Reshaping a minibinder against a UspA-like protein

The starting design was a 73-residue minibinder that laid a β-sheet against a UspA-like universal stress protein from Natrialbaceae. Every structure and binding outcome described here was computed, not measured.

Target: MSRHVLVAVDDTEASRAAFEYALAEYPDATITVLHVFDPTHPHIYADATGGSGDRYVEFARAGRERGAALLEEVTSLAADRGREVRTVLEDGRAPGAIVDYAAEADVDHLVLGSRDGSASRLGTGSVCQTVAKRASVPVTIV

Starting binder: MKVKAINEEGLIVIEYENITEEQLYKLIEIEKEINARLHEDDGKYFLVMLEKYVKLSEDEGKIYINGKDPLLQ

This is the structural model for those sequences.
């Protein structure tokens, strides 16, 4: 039975490192790469004018397009290494969506990037902390 | 008070205009009860949520979230 590894990615260098780690450490596993986009996220205000509901739909569309592009980049990186990966784009809040997907897809292992992989002493983002607490499978934070 | 809703591409946006302070507090409570976010822009309030987390319906110009009108309860 092959293992099933879930890698959650966003648009950060820590996420890239987590993905590359998963490819190297699990050469025979089925790898699914998940990106979660929250179209209700507060910073949507920064891109909108005119105070209309349509701007939320437009911003959601743009964010999903960016997420799709990220997943295509990840697929290309895997292909450069002779690997095929599955990709999934989900709407929702990242911690809950990651935990829920891992349970529903019956994955064996989660790999996450440290969101705050800077020089900060607190380095680990809230998504990683929440997923590590709630996940029912081993979690590697890179 | 004016109310209108958009339900497109898995996103629900309910726009409230000219609401009372009491009605605003009810929207804040709804935000805590469901997976929604309340935004203010240009004097209007927007309750934004994912369609997969709620049941939206409309009857006689009134908007119901999970069978309830959040501003008339």
């Amino acid at each position: 039975m092959s293992r099933h590894v879930l890698v959650a990615v966003d648009d950060t260098e820590a996420s890239r490192a987590a993905f590359e780690y998963a490819l190297a450490e699990y050469p025979d596993a089925t790898i699914t790469v998940l990106h979660v986009f929250d179209p209700t996220h507060p910073h949507i205000y920064a891109d909108a004018t005119g105070g209309s509901g349509d701007r939320y739909v437009e911003f959601a569309r743009a964010g999903r397009e960016r997420g799709a592009a990220l997943l295509e980049e990840v697929t290309s990186l895997a292909a450069d290494r002779g690997r095929e990966v599955r990709t999934v784009l989900e709407d929702g809040r990242a911690p809950g969506a990651i935990v829920d997907y891992a349970a529903e897809a019956d994955v064996d292992h989660l790999v996450l990037g440290s969101r705050d992989g800077s020089a900060s002493r607190l380095g680990t983002g809230s998504v990683c902390q929440t997923v590590a607490k709630r996940a029912s499978v081993p979690v590697t934070i890179v | 008070m004016k109310v209108k809703a958009i339900n497109e591409e898995g996103l629900i946006v309910i726009e409230y205009e000219n609401i009372t302070e009491e009605q605003l507090y009810k929207l804040i409570e709804i935000e805590k009860e469901i997976n929604a976010r309340l935004h203010e822009d240009d004097g209007k309030y927007f309750l934004v949520m994912l369609e997969k987390y709620v049941k939206l319906s409309e009857d006689e110009g009134k908007i119901y979230i999970n069978g309830k009108d959040p501003l008339l309860q």

The binder's Leu11, Val13, Phe46 and Val48 gathered around Tyr56 on a target helix. Binder Arg37 and His39 met the target loop from Asp38 to His41, while binder Glu9 and Lys52 formed salt bridges on the flanks. Each step below made three swaps, always in the binder, and was compared with the best design so far.

Step 1 combined p.Ile6Val, p.Glu8Lys and p.Leu71Ile. Ile6 had rested on target Gly53 and Asp54, Glu8 had touched Val57 close to that aspartate, and Leu71 had no steady contact. The set was predicted to boost binding and was kept. Val6 retained Gly53, and Lys8 retained Val57. Removing the repulsion from target Asp54 probably helped, although the lysine now lay near the target's positive Arg61.

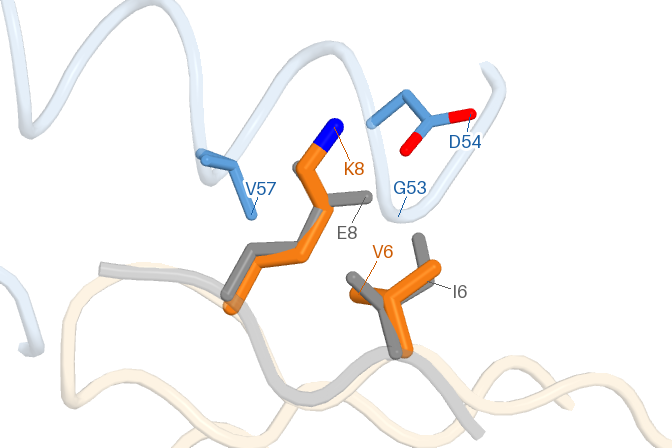
Binder swaps p.Ile6Val and p.Glu8Lys beside Gly53, Asp54 and Val57, with old side chains gray, new ones orange and target residues blue. In every panel, a dashed line is a polar contact in that particular model; a bond that most other predictions lack is treated as absent in the text.

Step 2 tried p.Lys8Tyr, p.Asp41Asn and p.Phe46Ser. Lys8 had touched target Val57, Asp41 had grazed the surface, and Phe46 had covered target Gly51, Ser52 and Tyr56. These swaps were predicted to be very damaging. Tyr8 added target Ala60, but Ser46 reached only Tyr56. Glycine leaves backbone exposed for a flat ring to lie on, and serine was probably too small to substitute.

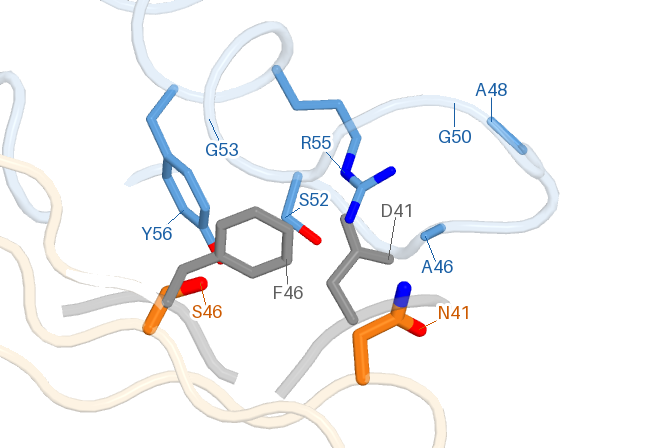
Swaps p.Asp41Asn and p.Phe46Ser near target Ala48, Ser52, Arg55 and Tyr56.

In step 3, p.Leu56Phe, p.Asp59Tyr and p.Leu72Asn replaced residues with no steady target contact. The result was predicted to be advantageous and was carried forward. The new residues also stayed off the target, while binder Glu9 gained contact with target Val57 and lost its salt bridge to Arg64. The contacts did not explain the improvement.

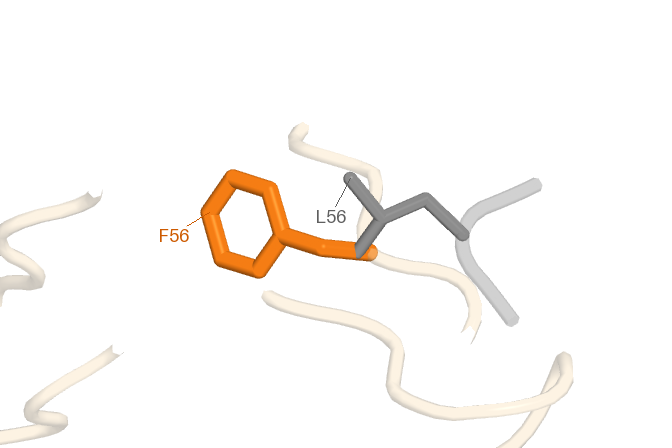
Swap p.Leu56Phe, with no target residue close enough to draw.

Step 4 brought p.Glu9Asp, p.Asn35Phe and p.Asp41Ser. Glu9 had engaged target Val57, Arg61 and Arg64, Asn35 had hydrogen-bonded to target Arg93, and Asp41 to the backbone of target Gly51. The combination was predicted to diminish binding and was dropped. Asp9 kept its partners, Phe35 traded hydrogen bonds for packing, and Ser41 switched to target Ala48. A salt bridge between binder Lys8 and target Asp54, by then present in the best design so far, disappeared and may have been part of the cost.

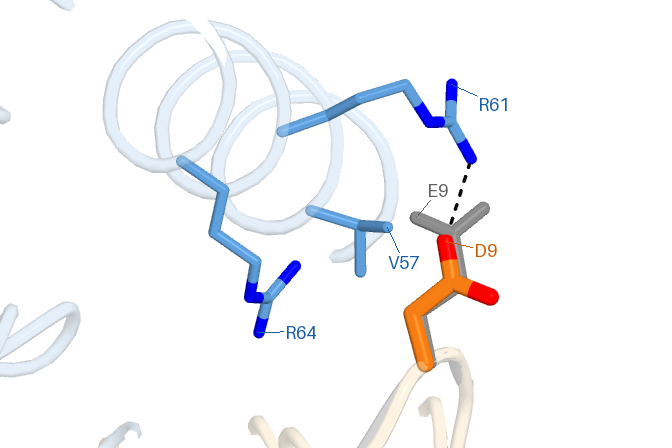
Swap p.Glu9Asp beside target Val57, Arg61 and Arg64.

Step 5 made p.Leu11Gly, p.Asn35His and p.Leu50Gln. Leu11 had nestled among target Pro39, Tyr56 and Val57, Asn35 had bonded to Arg93, and Leu50 had touched Pro39 and Asp91. This was predicted to be severely damaging, and the binder could not be placed reliably. Losing both leucines probably stripped the nonpolar cover from target Pro39.

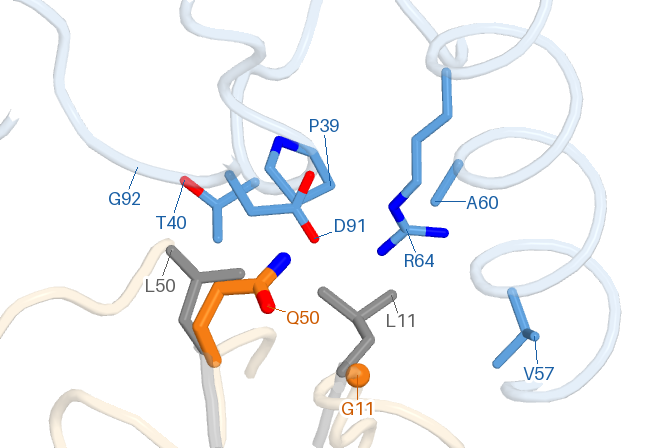
Swaps p.Leu50Gln and p.Leu11Gly, overlaid on the earlier pose near target Pro39, Val57 and Asp91.

Step 6 changed the same leucines with p.Leu11Met and p.Leu50Tyr, and added p.Tyr53Thr at a residue that had brushed target Asp91 through Arg93. Binding was predicted to diminish sharply. Met11 reached target Ala60 but left Tyr56. Tyr50 hydrogen-bonded to target Asp91, while binder Lys52 lost its links to Glu90 and Asp91. The bulkier ring may have displaced that edge of the interface.

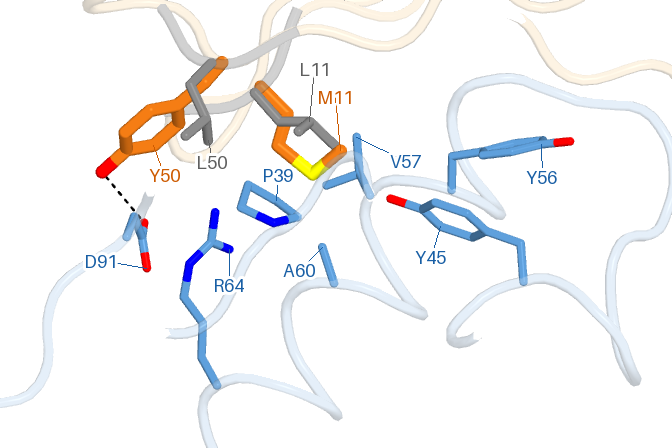
Swaps p.Leu11Met and p.Leu50Tyr around target Pro39, Tyr56, Ala60 and Asp91.

Step 7 joined p.Asn35Lys, p.Asp41Leu and p.Tyr53Asp. Asn35 had bonded to target Arg93, Asp41 to the Gly51 backbone, and Tyr53 had made only glancing contact. Predicted to boost binding, this variant became the best design so far. Lys35 lay against target Arg93, Leu41 packed on Ala48 and Gly51, and Asp53 stayed clear. Binder His39 and Asp42 also gained hydrogen bonds to target Tyr56 and Gly50, respectively. Leucine plausibly suited this loop of small residues, though its contribution was not isolated.

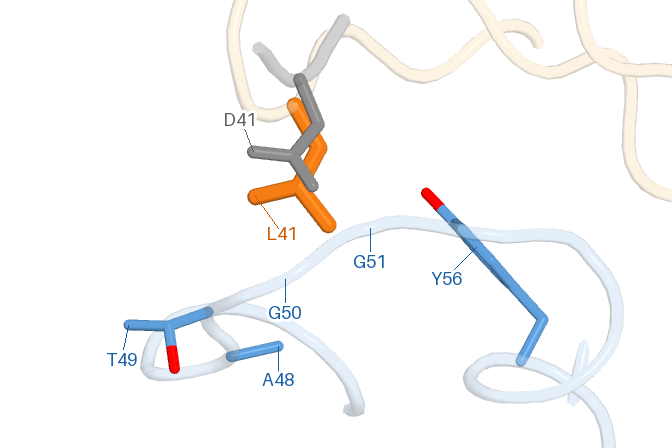
Swap p.Asp41Leu beside target Ala48 through Gly51 and Tyr56.

Step 8 introduced p.Val6Ala, p.Arg37Ile and p.Val48Ile. Val6 had touched target Gly53, and Val48 had touched Thr40 and Tyr56. Arg37 had formed a salt bridge with target Asp38, hydrogen-bonded to Thr40 and leaned on His41. The swaps were predicted to be highly damaging, leaving no trustworthy pose. Isoleucine cannot supply arginine's charge or side-chain hydrogen bonds, a likely part of the loss.

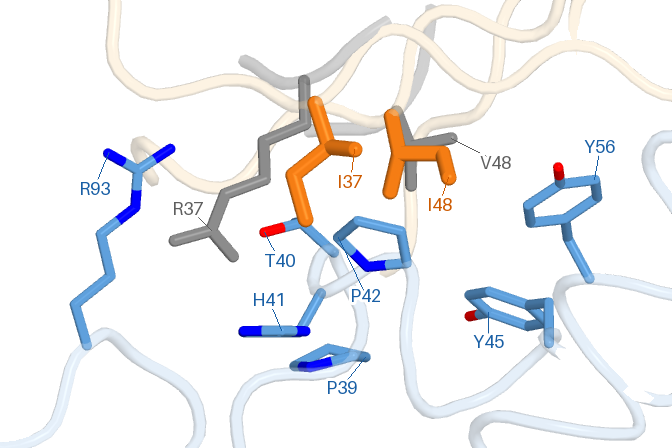
Swaps p.Arg37Ile and p.Val48Ile, overlaid on the earlier pose near target Thr40, His41 and Tyr56.

Step 9 tested p.Lys8Val, p.Glu9Gln and p.Arg37Lys, whose original residues had paired with target Asp54, Arg61 and Asp38, respectively. They were predicted to diminish binding greatly, and no dependable arrangement emerged. Two swaps erased salt-bridging charges. Lys37 remained positive but lacked arginine's flat, multiply bonding head, which may also have mattered.

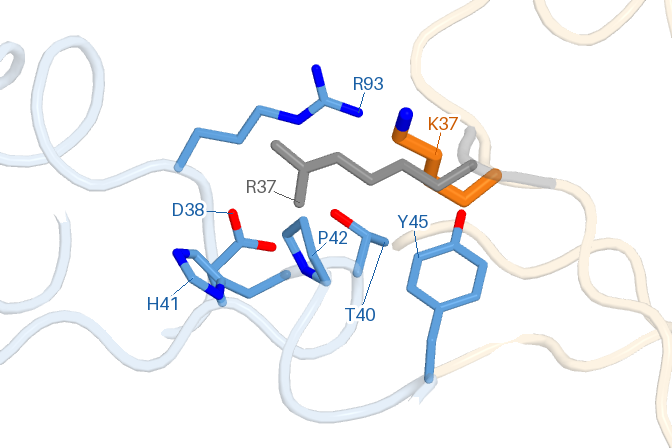
Swap p.Arg37Lys near target Asp38, Thr40 and His41.

In step 10 came p.Glu9Trp, p.Lys35Tyr and p.Met49Ser. Glu9 had paired with target Arg61, Lys35 had rested on Arg93, and Met49 had skimmed Thr40. The trio was predicted to be very damaging. Trp9 packed on target Val57 and Arg61 without a salt bridge. Tyr35 reached target Asp38 and Thr40, while binder Arg37 lost its hydrogen bond to Thr40, suggesting competition for that loop.

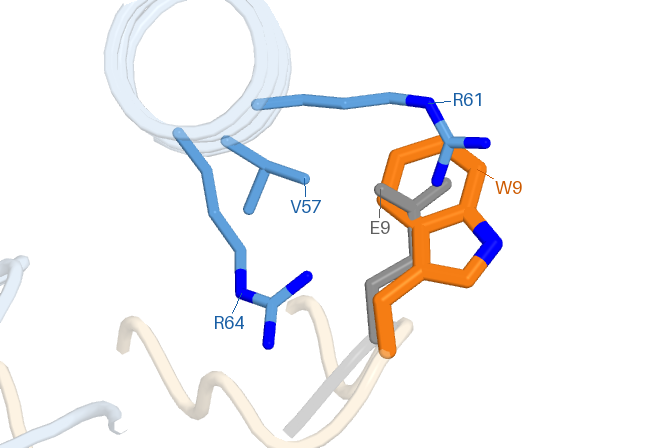
Swap p.Glu9Trp against target Val57, Arg61 and Arg64.

Step 11 applied p.Val6Ile, p.Leu41Glu and p.Val54Asn. Val6 had touched target Gly53, Leu41 had covered Ala48 and Gly51, and binder Val54 had no steady partner. Binding was predicted to diminish substantially. Ile6 reached target Asp54 again, and binder Lys8 lost its salt bridge there. Glu41 paired with target Arg55, apparently too little to repay that loss and the leucine's packing.

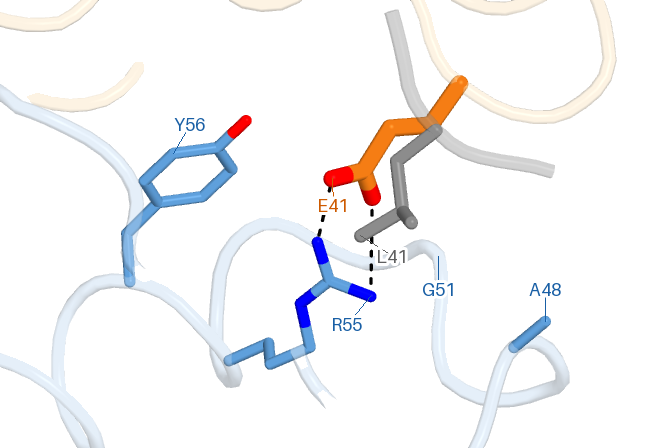
Swap p.Leu41Glu near target Ala48, Gly51 and Arg55.

Step 12 used p.Val13Ser, p.Phe46Tyr and p.Val48Asp, all at residues that had packed on target Tyr56. The change was predicted to be severely damaging, and the modelled placement was uncertain. Each swap added polarity around the target's ring, and burying an unpaired charge at Asp48 would probably have been especially costly.

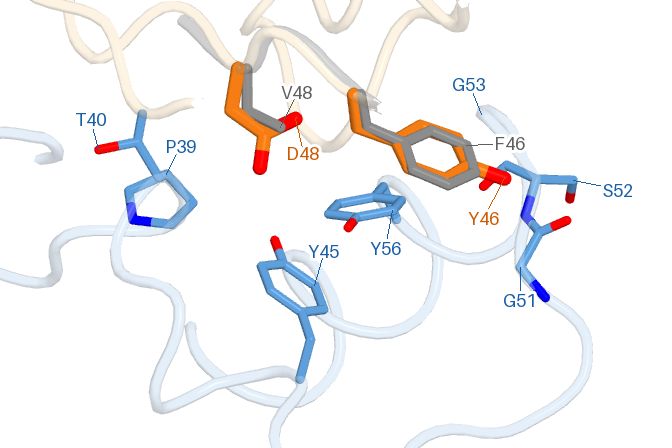
Swaps p.Phe46Tyr and p.Val48Asp, overlaid on the earlier pose near target Thr40, Gly51 and Tyr56.

Step 13 grouped p.Lys35Leu, p.Arg37Ala and p.Val48Leu. Lys35 had touched target Arg93, Arg37 had held Asp38, Thr40 and His41, and Val48 had touched Thr40 and Tyr56. These were predicted to diminish binding steeply, with no convincing pose. Alanine presumably left the target loop unanchored, and Leu48 may have crowded a space that fitted valine.

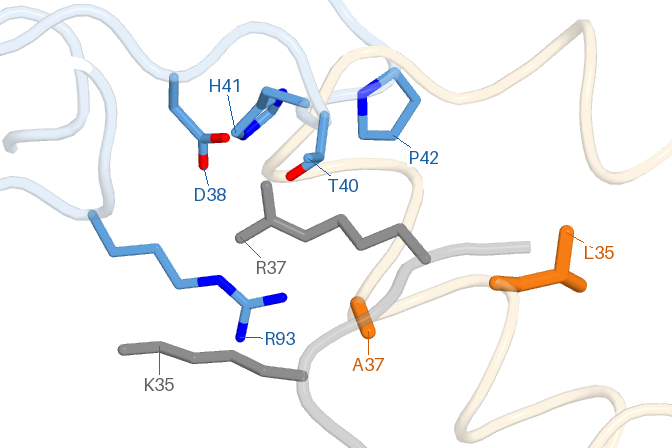
Swaps p.Arg37Ala and p.Lys35Leu, overlaid on the earlier pose near target Asp38, Thr40 and Arg93.

Step 14 comprised p.Leu11Tyr, p.Lys35Met and p.Phe46Glu. Leu11 and Phe46 had both packed on target Tyr56, and Lys35 on Arg93. The variant was predicted to be highly damaging and gave no reliable complex. Tyrosine may have overfilled the leucine's site, while glutamate put a charge where a ring had covered the target.

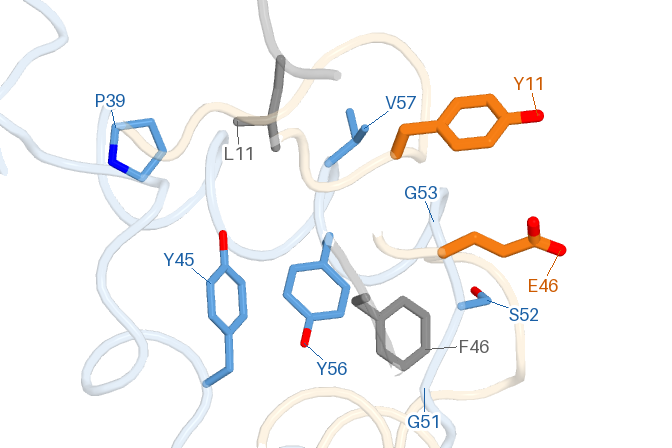
Swaps p.Phe46Glu and p.Leu11Tyr, overlaid on the earlier pose near target Pro39, Gly51 and Tyr56.

Step 15 made p.Val6Gln, p.Glu9Asp and p.Leu11Ile. Val6 had touched target Gly53, Glu9 had engaged Val57, Arg61 and Arg64, and Leu11 had spanned Pro39, Tyr56 and Val57. Binding was predicted to diminish markedly. Gln6 bonded to target Asp54, which lost its bridge to binder Lys8. Asp9 left target Val57, and Ile11 exchanged Tyr56 and Val57 for Ala60. Shape, as well as hydrophobicity, seemed to matter at position 11.

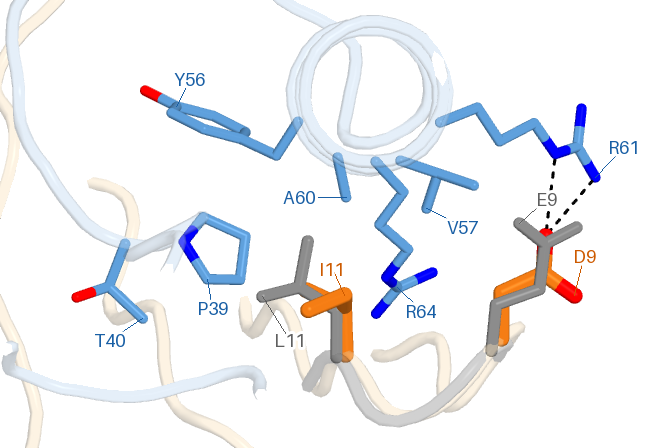
Swaps p.Leu11Ile and p.Glu9Asp near target Pro39, Tyr56, Val57 and Arg61.

Step 16 combined p.Arg37Tyr, p.His39Thr and p.Leu50Tyr. Arg37 had paired with target Asp38, His39 had bonded to Thr40 and Tyr56 while packing on Pro42 and Tyr45, and Leu50 had touched Pro39, Thr40 and Asp91. The swaps were predicted to be very damaging. Tyr37 and Thr39 offered only packing, and Tyr50 bonded to target Asp91 but left Pro39. Dismantling the polar network around the target loop was the likely cost.

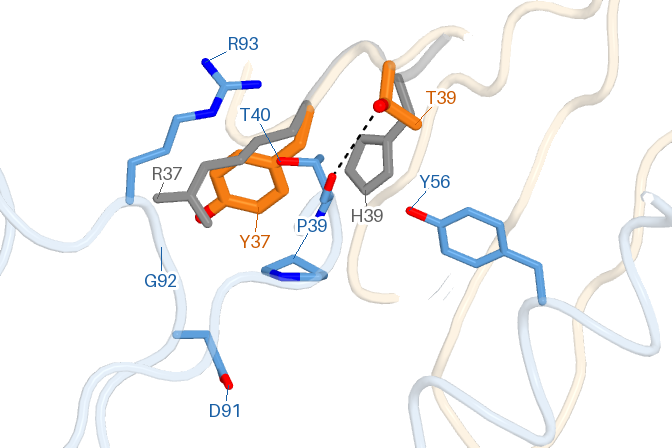
Swaps p.Arg37Tyr and p.His39Thr, with the old binder overlaid on the new pose, near target Pro39, Thr40 and Tyr56.

Step 17 brought p.Val6Ser, p.Lys8Glu and p.Leu41Arg. Val6 had touched target Gly53, Lys8 had paired with Asp54, and Leu41 had covered Ala48 and Gly51. This set was predicted to diminish binding heavily. Ser6 lost steady contact, Glu8 kept only target Val57, and Arg41 merely brushed the surface. Lost packing and the reversed charge probably added up.

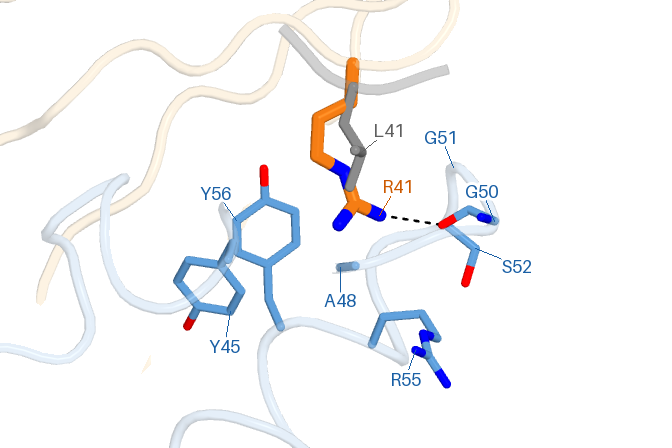
Swap p.Leu41Arg near target Ala48, Gly51, Arg55 and Tyr56.

Step 18 tried p.Glu15Asn, p.Lys35Asp and p.Arg37Asn. Glu15 had grazed target Ser52 and Gly53, Lys35 had touched Arg93, and Arg37 had held Asp38, Thr40 and His41. The outcome was predicted to be strongly damaging. Asn15 and Asp35 found no steady partners. Asn37 still hydrogen-bonded to target Thr40 but made no salt bridge, suggesting that this bonding alone was insufficient.

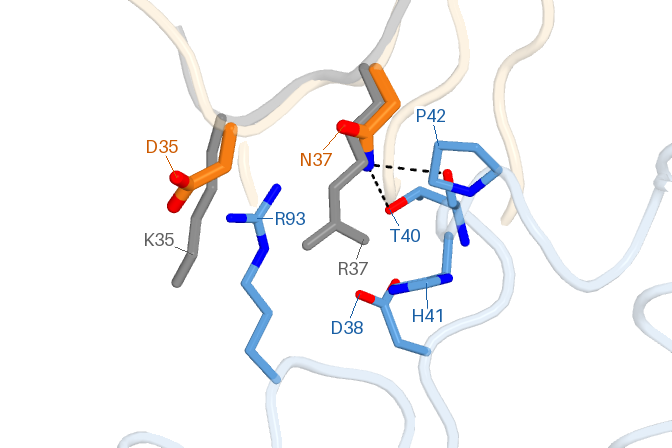
Swaps p.Arg37Asn and p.Lys35Asp near target Asp38, Thr40, Pro42 and Arg93.

The best design overall came from step 7 and carried the swaps of steps 1, 3 and 7. It was predicted to bind far better than the start, with a confidently modelled interface.

Final binder: MKVKAVNKEGLIVIEYENITEEQLYKLIEIEKEIKARLHELDGKYFLVMLEKDVKFSEYEGKIYINGKDPINQ

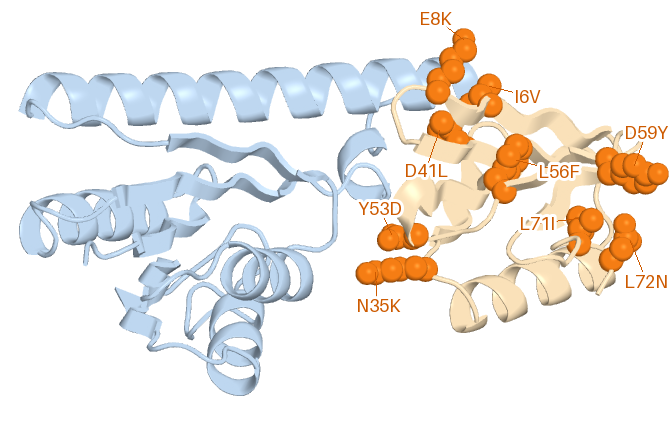
The final complex, with the target pale blue, the binder pale orange and side chains that differ from the start as orange spheres.

Because swaps came in threes, individual preferences remained inferences. The predictions favored a fitted nonpolar core of binder Leu11, Val13, Phe46 and Val48 around target Tyr56, with Leu50 on target Pro39. They favored binder Arg37 and His39 bonding to the target loop around Thr40, and binder Leu41 covering target Ala48 and Gly51. At the rim, they favored a compact Val6 and complementary charges, with binder Lys8, Glu9 and Lys52 facing target Asp54, Arg61 and Glu90, respectively. They disfavored replacing binder Arg37, making the core polar, resizing its side chains, or trading established packing for an extra polar contact.